A minibinder and its variants against the archaeal DNA-binding protein BAJALOKI3v1_770013

The starting design is a 64-residue minibinder that lays two helices against a mostly helical surface of BAJALOKI3v1_770013, a DNA-binding protein from Archaea. Every structure and every change in binding described here is computed, not measured.

The target, possibly one domain of the full protein: MSDEEQLEELRQKKLEQLKQQAMQNQMAEEQQQAFEEQKYQIMRKILSPKGRQRLENIRMVKPQFAQQIELQLIQLYRAGRIRGEMSDREFKKLLQKITDSNKKKDFRIKKL

The starting design: SMSPEEIVAEVRRENPPYARRVARQEAREAGDVSDEEINRRTEALLDGLVNITRAILEIMEAEQ

A model of the two together, with the target as the first chain:
Amino acid sequence: MSDEEQLEELRQKKLEQLKQQAMQNQMAEEQQQAFEEQKYQIMRKILSPKGRQRLENIRMVKPQFAQQIELQLIQLYRAGRIRGEMSDREFKKLLQKITDSNKKKDFRIKKL
Amino acid sequence: SMSPEEIVAEVRRENPPYARRVARQEAREAGDVSDEEINRRTEALLDGLVNITRAILEIMEAEQ
Repeated sequence: MSDEEQLEELRQKKLEQLKQQAMQNQMAEEQQQAFEEQKYQIMRKILSPKGRQRLENIRMVKPQFAQQIELQLIQLYRAGRIRGEMSDREFKKLLQKITDSNKKKDFRIKKL
Repeated sequence: SMSPEEIVAEVRRENPPYARRVARQEAREAGDVSDEEINRRTEALLDGLVNITRAILEIMEAEQ
């Protein structure tokens, strides 16, 4: 095999590697976008506009907590346990229940 | 179709890959990536997901 043929083979191999990398990256990006769109559509069925804004405010401060809430709401929706839109009042109560899980003292003293 | 207990069991069964992924990221940010710390954070996250699931189910029952 001549040196010219070896260089061409190496170039073709590198081009194939770059093509495979680019396709992998594009497919991963498309999968992520489709997944996010699906979550967006489901969340609009589960939460009122106010509830969705409340969840986004939580995401800005506690992104993983917001993701955990979102995940469970979506899973229960897909399982048929959430049959309609949760009102903002219900979602607010949900958030209170989750945050109060380790304390049951009746302190209405809000912290400002 | 599924009972609340079956739903909670499913949450613990289906979410370990997610919980471990998050636990690993949190451990990196905290500066302690030992297997013991990652496992501890994983279990705490799974417990948190179960807590959220139970809270949702209780709210849905009260709505009836």

The binder's second helix makes most of the contacts. Its Leu49, Ile52, Ile56 and Ile59 form a nonpolar ridge that runs from target Gln68 and Gln72 across Leu73, Leu76 and Leu94. Alongside, binder Thr53 hydrogen-bonds to target Gln72, Glu58 forms a salt bridge with target Lys97, and Glu63 lies against target Glu90. From the first helix, Asn15 hydrogen-bonds to target Gln75 and Tyr18 rests on target Leu71. Each round makes one or two changes to the best binder so far, called the parent, and is judged against it.

Round 1 looks at Ile56Leu, and the prediction is reduced binding. In the middle of the ridge, isoleucine fits among target Gln72, Leu73, Leu76, Ile82 and Leu94. Leucine has the same volume but branches farther from the backbone, which may suit this pocket less well. The variant cannot be placed reliably on the target, so its contacts are unknown. The parent stays.

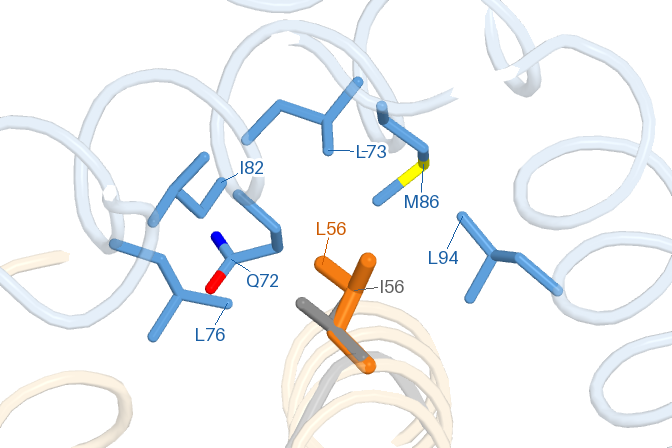
Ile56Leu, with the old side chain in gray, the new one in orange, and target residues including Leu73, Leu76 and Leu94 in blue. Dashes in these pictures mark polar contacts in a single prediction; the text follows the consensus of the predictions, so the two can differ.

In round 2, the predicted affinity conferred by Glu26Leu with Ala55Ile roughly equals that of the parent. On the first helix, leucine lies against target Gln64 as glutamate does. On the second, isoleucine keeps alanine's contact with target Lys97 and also reaches Leu94 and Ile98. The wider nonpolar contact brings no net gain in this pairing, and neither change is kept.

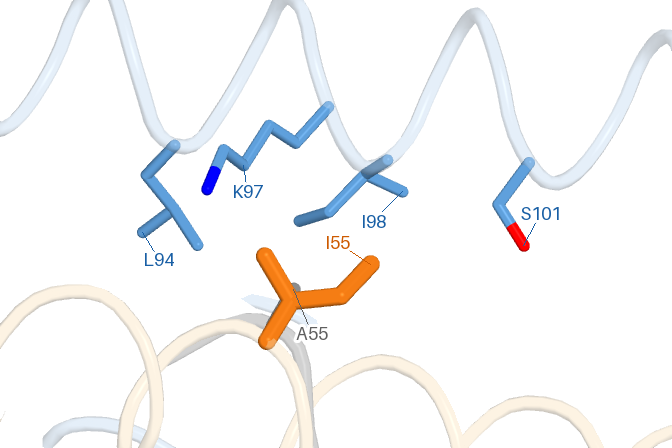
Ala55Ile beside target Leu94, Lys97, Ile98 and Ser101.

Relative to the parent, Pro4Arg in round 3 seems to leave modelled complex formation unaffected. Proline, at the start of the first helix, only grazes target Arg81, and arginine finds no lasting partner. The position appears peripheral, and proline remains.

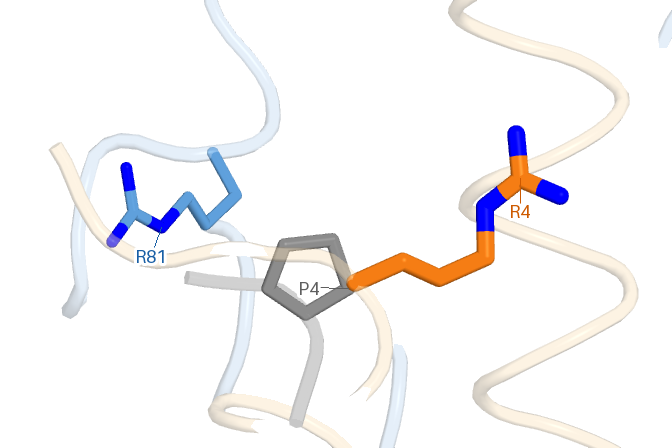
Pro4Arg with target Arg81.

Round 4 examines Glu63Gln, which is predicted to enhance binding greatly. Near the end of the second helix, glutamate holds its negative charge close to that of target Glu90. Glutamine has nearly the same shape and keeps the contact, but its neutral amide donates a hydrogen bond to Glu90. Relief of charge repulsion is the likely benefit, perhaps helped by the new bond. This variant becomes the parent.

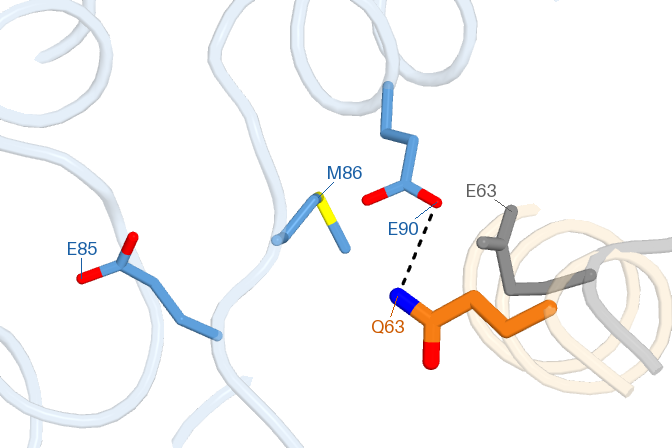
Glu63Gln beside target Glu85, Met86 and Glu90.

In round 5, the computed affinity with Glu14Arg and Asn51Val exceeds that of the parent. Neither residue at position 14, on the first helix, holds a steady target contact in this comparison. On the second helix, Asn51 hydrogen-bonds to target Ser101, Asn102 and the backbone of Ile98, whereas valine simply rests against Ile98. Exposed hydrogen bonds compete with water, so a nonpolar contact may be worth more, although the two changes cannot be credited separately. Both are carried forward.

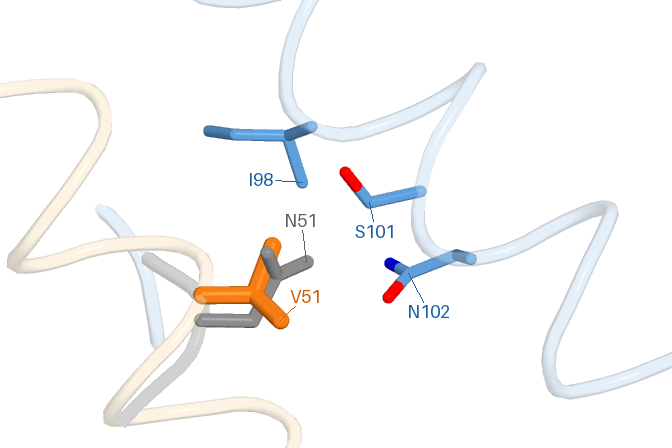
Asn51Val beside target Ile98, Ser101 and Asn102.

Glu58Asp, in round 6, is expected to leave complex formation much as it is. The shorter aspartate still touches target Lys97 but loses the salt bridge, which suggests that this ion pair contributes little. The parent keeps glutamate.

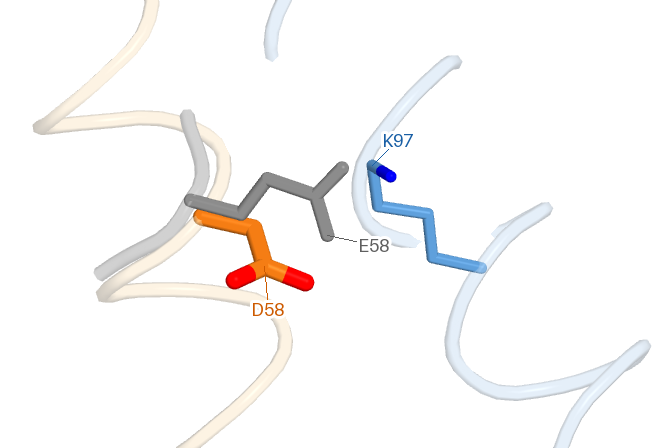
Glu58Asp beside target Lys97.

Round 7 pairs Tyr18Val with Glu58Trp, and the prediction is sharply reduced binding. In the parent, Tyr18 lies against target Gln67 and Leu71 and hydrogen-bonds to Gln67, while valine scarcely reaches Leu71. Tryptophan contacts target Lys97 without a salt bridge. Since aspartate gives up that bridge at no evident cost, the missing tyrosine is the likelier cause, though tryptophan's bulk may contribute. Both changes are dropped.

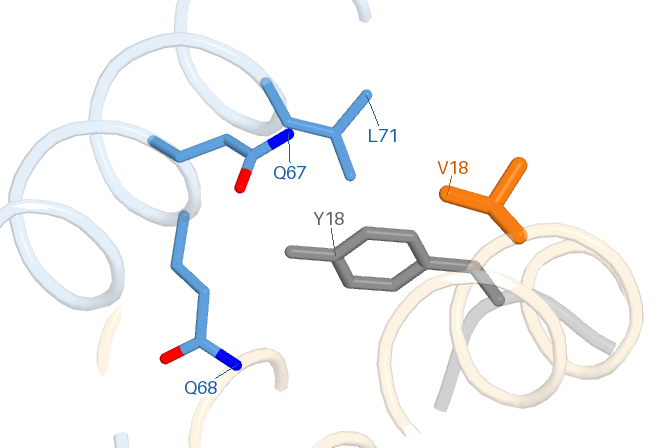
Tyr18Val with target Gln67, Gln68 and Leu71.

In round 8, the predicted affinity conferred by Glu5Ala surpasses the parent's. Neither side chain, early in the first helix, makes a lasting target contact. Elsewhere, binder Asn15 gains a hydrogen bond to target Gln72 and Tyr18 reaches target Gln68, while Ile7 leaves target Arg81. No direct contact explains the gain, so the effect may be indirect. Ala5 joins the parent.

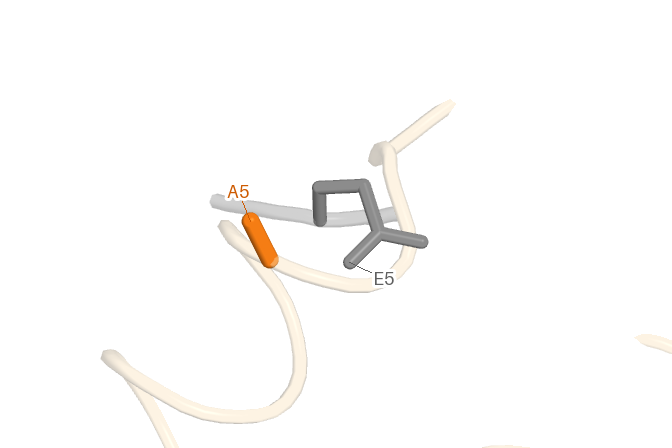
Glu5Ala, with no target residue near enough to be drawn.

Relative to this parent, Tyr18Ser in round 9 seems to disfavor modelled complex formation strongly. Serine retains a hydroxyl but loses tyrosine's hydrogen bond to target Gln67 and its packing against Gln67, Gln68 and Leu71. Nearby, binder Asn15 also loses its hydrogen bonds. With no second change involved, the result points to a need for the ring's reach and broad surface. Tyrosine stays.

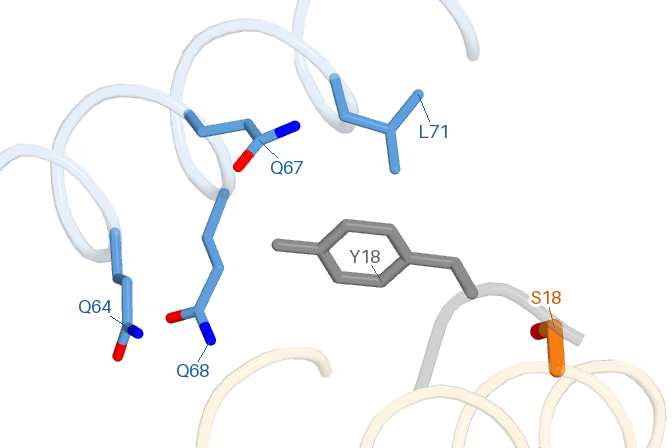
Tyr18Ser with target Gln64, Gln67, Gln68 and Leu71.

Round 10 looks at Leu45Phe, which is predicted to reduce binding. On the second helix, leucine only brushes target Gln68. Phenylalanine presses against target Gln64 and Gln68 and adds a backbone hydrogen bond with the latter, but binder Tyr18 loses its contact with Gln68 and Asn15 its bond to target Gln72. The ring may gain its place at its neighbors' expense, and it is not kept.

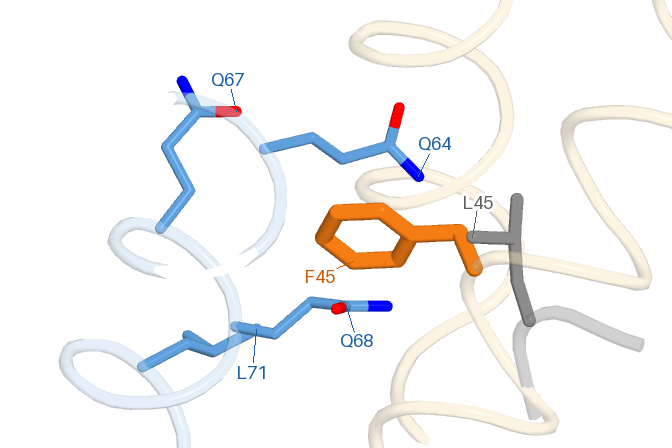
Leu45Phe with target Gln64, Gln67, Gln68 and Leu71.

In round 11, the computed affinity with Leu49Phe and Ala55Gly trails the parent's by a wide margin. Phenylalanine meets target Gln68 and Gln72 just as leucine does, but binder Asn15 loses its bonds to target Gln72 and Gln75. Glycine reduces alanine's contact with target Lys97 to a light touch and generally destabilizes helices. Crowding, a looser helix or both could be responsible. The parent stands.

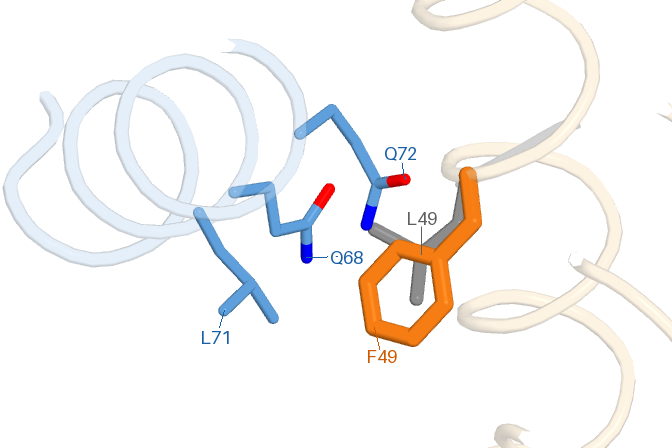
Leu49Phe beside target Gln68, Leu71 and Gln72.

Ile59Trp with Gln63His, in round 12, is expected to disfavor complex formation. Tryptophan keeps target Met86 and Glu90, hydrogen-bonding to the latter, but trades isoleucine's contacts with Lys93, Leu94 and Lys97 for the loop residues Ile82 and Glu85. Histidine preserves glutamine's bond to target Glu90 but not the one to the Glu85 backbone. Lost packing along the target helix is a plausible cause, though the changes are not tested apart. Neither is retained.

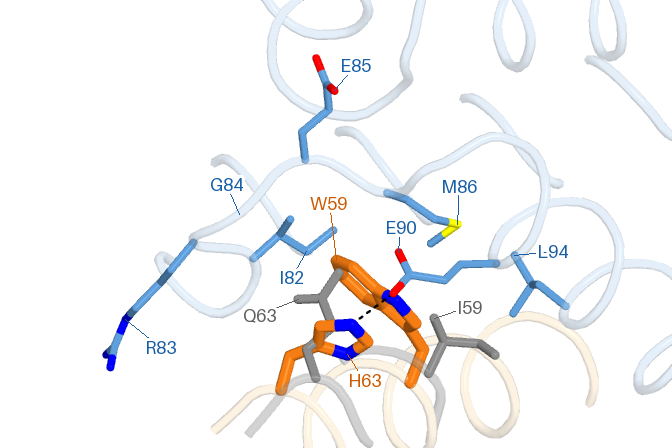
Ile59Trp and Gln63His with target residues including Ile82, Glu85, Met86, Glu90 and Leu94.

Round 13 examines Thr53Ile, and the prediction is greatly reduced binding. Threonine both hydrogen-bonds to target Gln72 and touches Leu76. Isoleucine contacts the same residues but has no hydroxyl, so it probably covers the glutamine's amide without offering it a partner. Threonine remains.

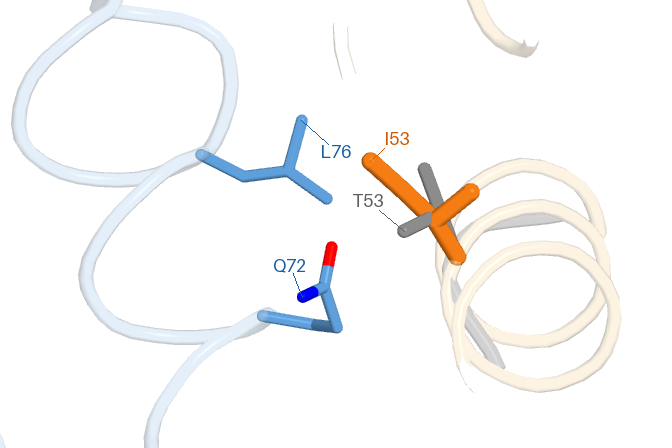
Thr53Ile beside target Gln72 and Leu76.

In round 14, the predicted affinity conferred by Val22Ser and Leu49Thr falls far below the parent's. Serine, on the first helix, gives up only a glancing contact with target Gln64. Threonine keeps target Gln72 but no longer reaches Gln68, and binder Tyr18 loses its hold on target Gln67. A shorter, more polar residue in the ridge seems the greater liability, although serine may share the blame. Both are set aside.

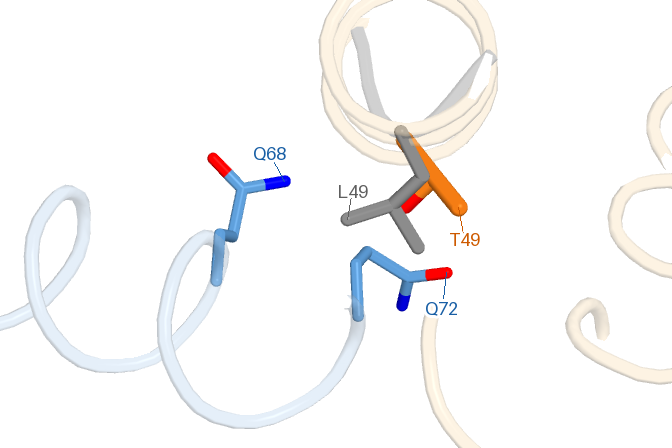
Leu49Thr with target Gln68 and Gln72.

Relative to the parent, Met60Trp in round 15 seems to leave modelled complex formation about the same. Late in the second helix, methionine rests on target Ile82 and Met86, while tryptophan lies along Ile82, Arg83 and Gly84 of the same loop, which apparently has room for it. Binder Gln63 loses its hydrogen bonds at no net cost, hinting that removal of the charge matters most in round 4. Methionine stays.

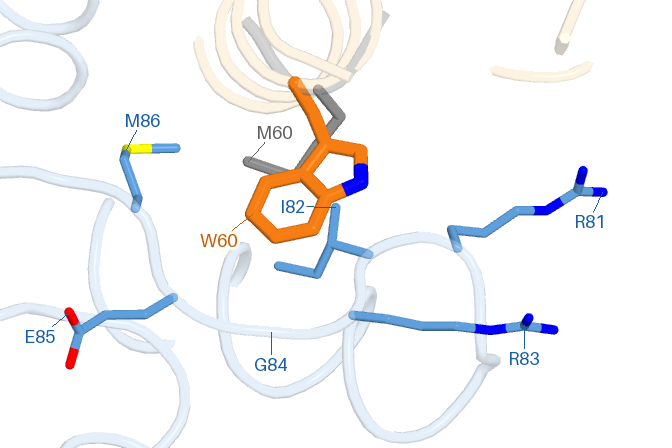
Met60Trp beside target residues Arg81 through Met86.

Round 16 looks at Ile56Leu in the current parent, where it is predicted to reduce binding greatly. Leucine touches target Gln72, Leu73, Leu76 and Leu94, as isoleucine does, but binder Thr53 and Leu57 both lose contact with Leu76. Together with round 1, this suggests that isoleucine's branching helps seat the surrounding helix. The change is dropped.

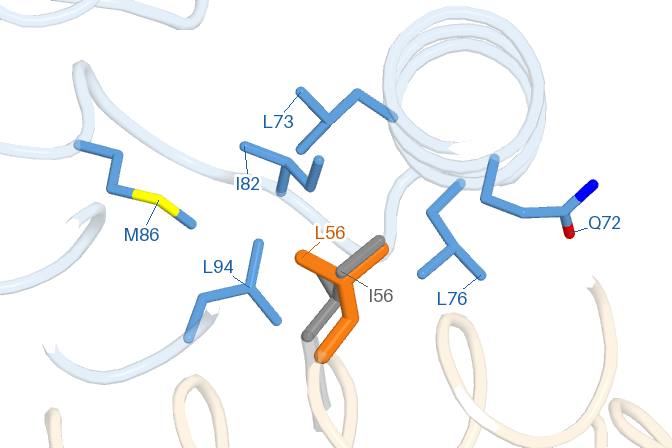
Ile56Leu among target Gln72, Leu73, Leu76, Ile82, Met86 and Leu94.

In round 17, the computed affinity with Glu26Ser and Val51Lys trails that of the parent. The short serine loses the hydrogen bond that Glu26 now makes to target Gln64. Lysine exchanges valine's contact with target Ile98 for a hydrogen bond to Asn102. As in round 5, the result fits a nonpolar preference at position 51 without isolating it. The parent is unchanged.

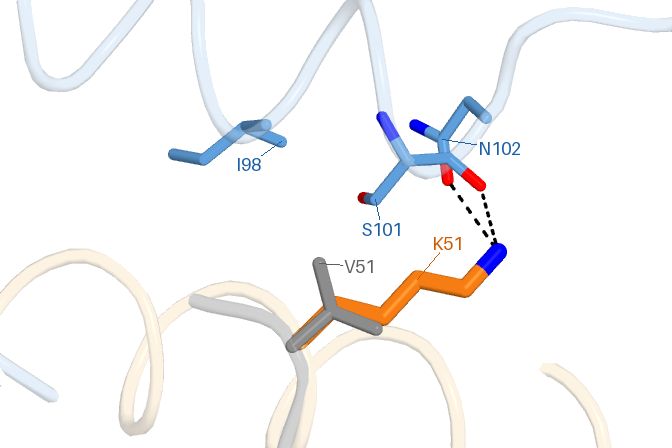
Val51Lys beside target Ile98, Ser101 and Asn102.

Asn15Thr with Gln64Tyr, in round 18, is expected to disfavor complex formation strongly. Asparagine's amide bridges target Gln72 and Gln75 with hydrogen bonds, whereas threonine merely skims Gln72. The binder's own Gln64, its last residue, rests on target Arg83, and tyrosine finds no stable contact there. The lost bridge may matter more than the chain end, but the pair leaves this open. Neither change is kept.

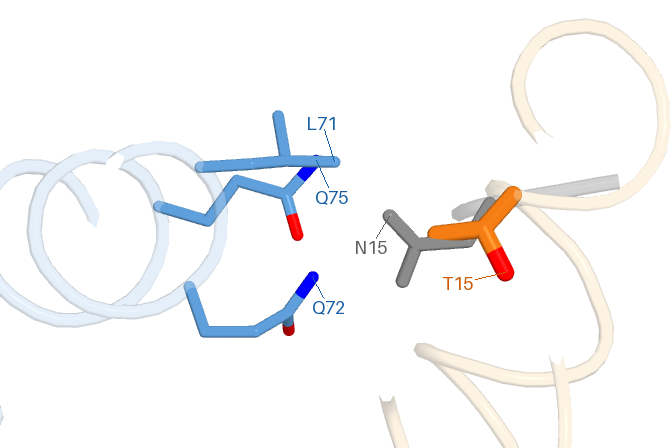
Asn15Thr with target Leu71, Gln72 and Gln75.

Round 19 examines Ile56Trp, and the prediction is much weaker binding. Tryptophan keeps target Leu76 but leaves Gln72, Leu73 and Leu94 for Ile82, Met86 and Glu90, and it hydrogen-bonds to the Arg81 backbone. The binder shifts on the target, and its Tyr18 parts from target Gln67. The ring appears too large for the pocket that isoleucine fills, and the parent stands.

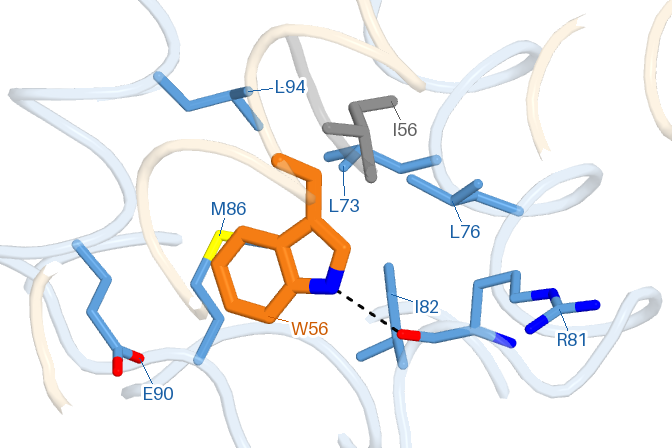
Ile56Trp with target residues including Leu76, Arg81, Ile82, Met86 and Glu90.

The best design overall is the parent from round 8, which carries Glu5Ala, Glu14Arg, Asn51Val and Glu63Gln. Its predicted binding is far better than that of the starting design. Its interface is modelled with confidence, and in that model binder Arg14 rests against target Gln75.

The final design: SMSPAEIVAEVRRRNPPYARRVARQEAREAGDVSDEEINRRTEALLDGLVVITRAILEIMEAQQ

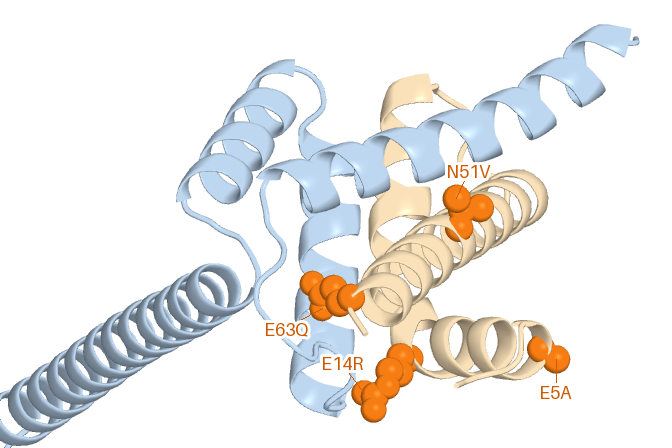
The whole final complex, with the target in pale blue, the binder in pale orange, and the side chains that differ from the start as orange spheres.

Against this target, the predictions favor a closely fitted aliphatic ridge on the binder's second helix. Position 56 calls for isoleucine over either leucine or tryptophan. Leucine at 49, valine at 51 and isoleucine at 59 are also favored, though only on the evidence of paired changes, and Ile52 is well packed but never varied. Beside the ridge, the target's glutamines are best met by polar partners: threonine at 53 for Gln72, tyrosine at 18 for Gln67 and neighboring Leu71, and probably asparagine at 15 for Gln72 and Gln75. Neutral glutamine is favored at 63, facing target Glu90, and alanine at 5, away from the interface.

The predictions disfavor a negative charge at binder position 63, a small residue at 18, a nonpolar replacement for Thr53, and aromatic bulk at 45 and 56, possibly also at 49 and 59. They allow some latitude at 4, 58 and 60. Along the core of this interface, they reward matching shape and polarity more than added size.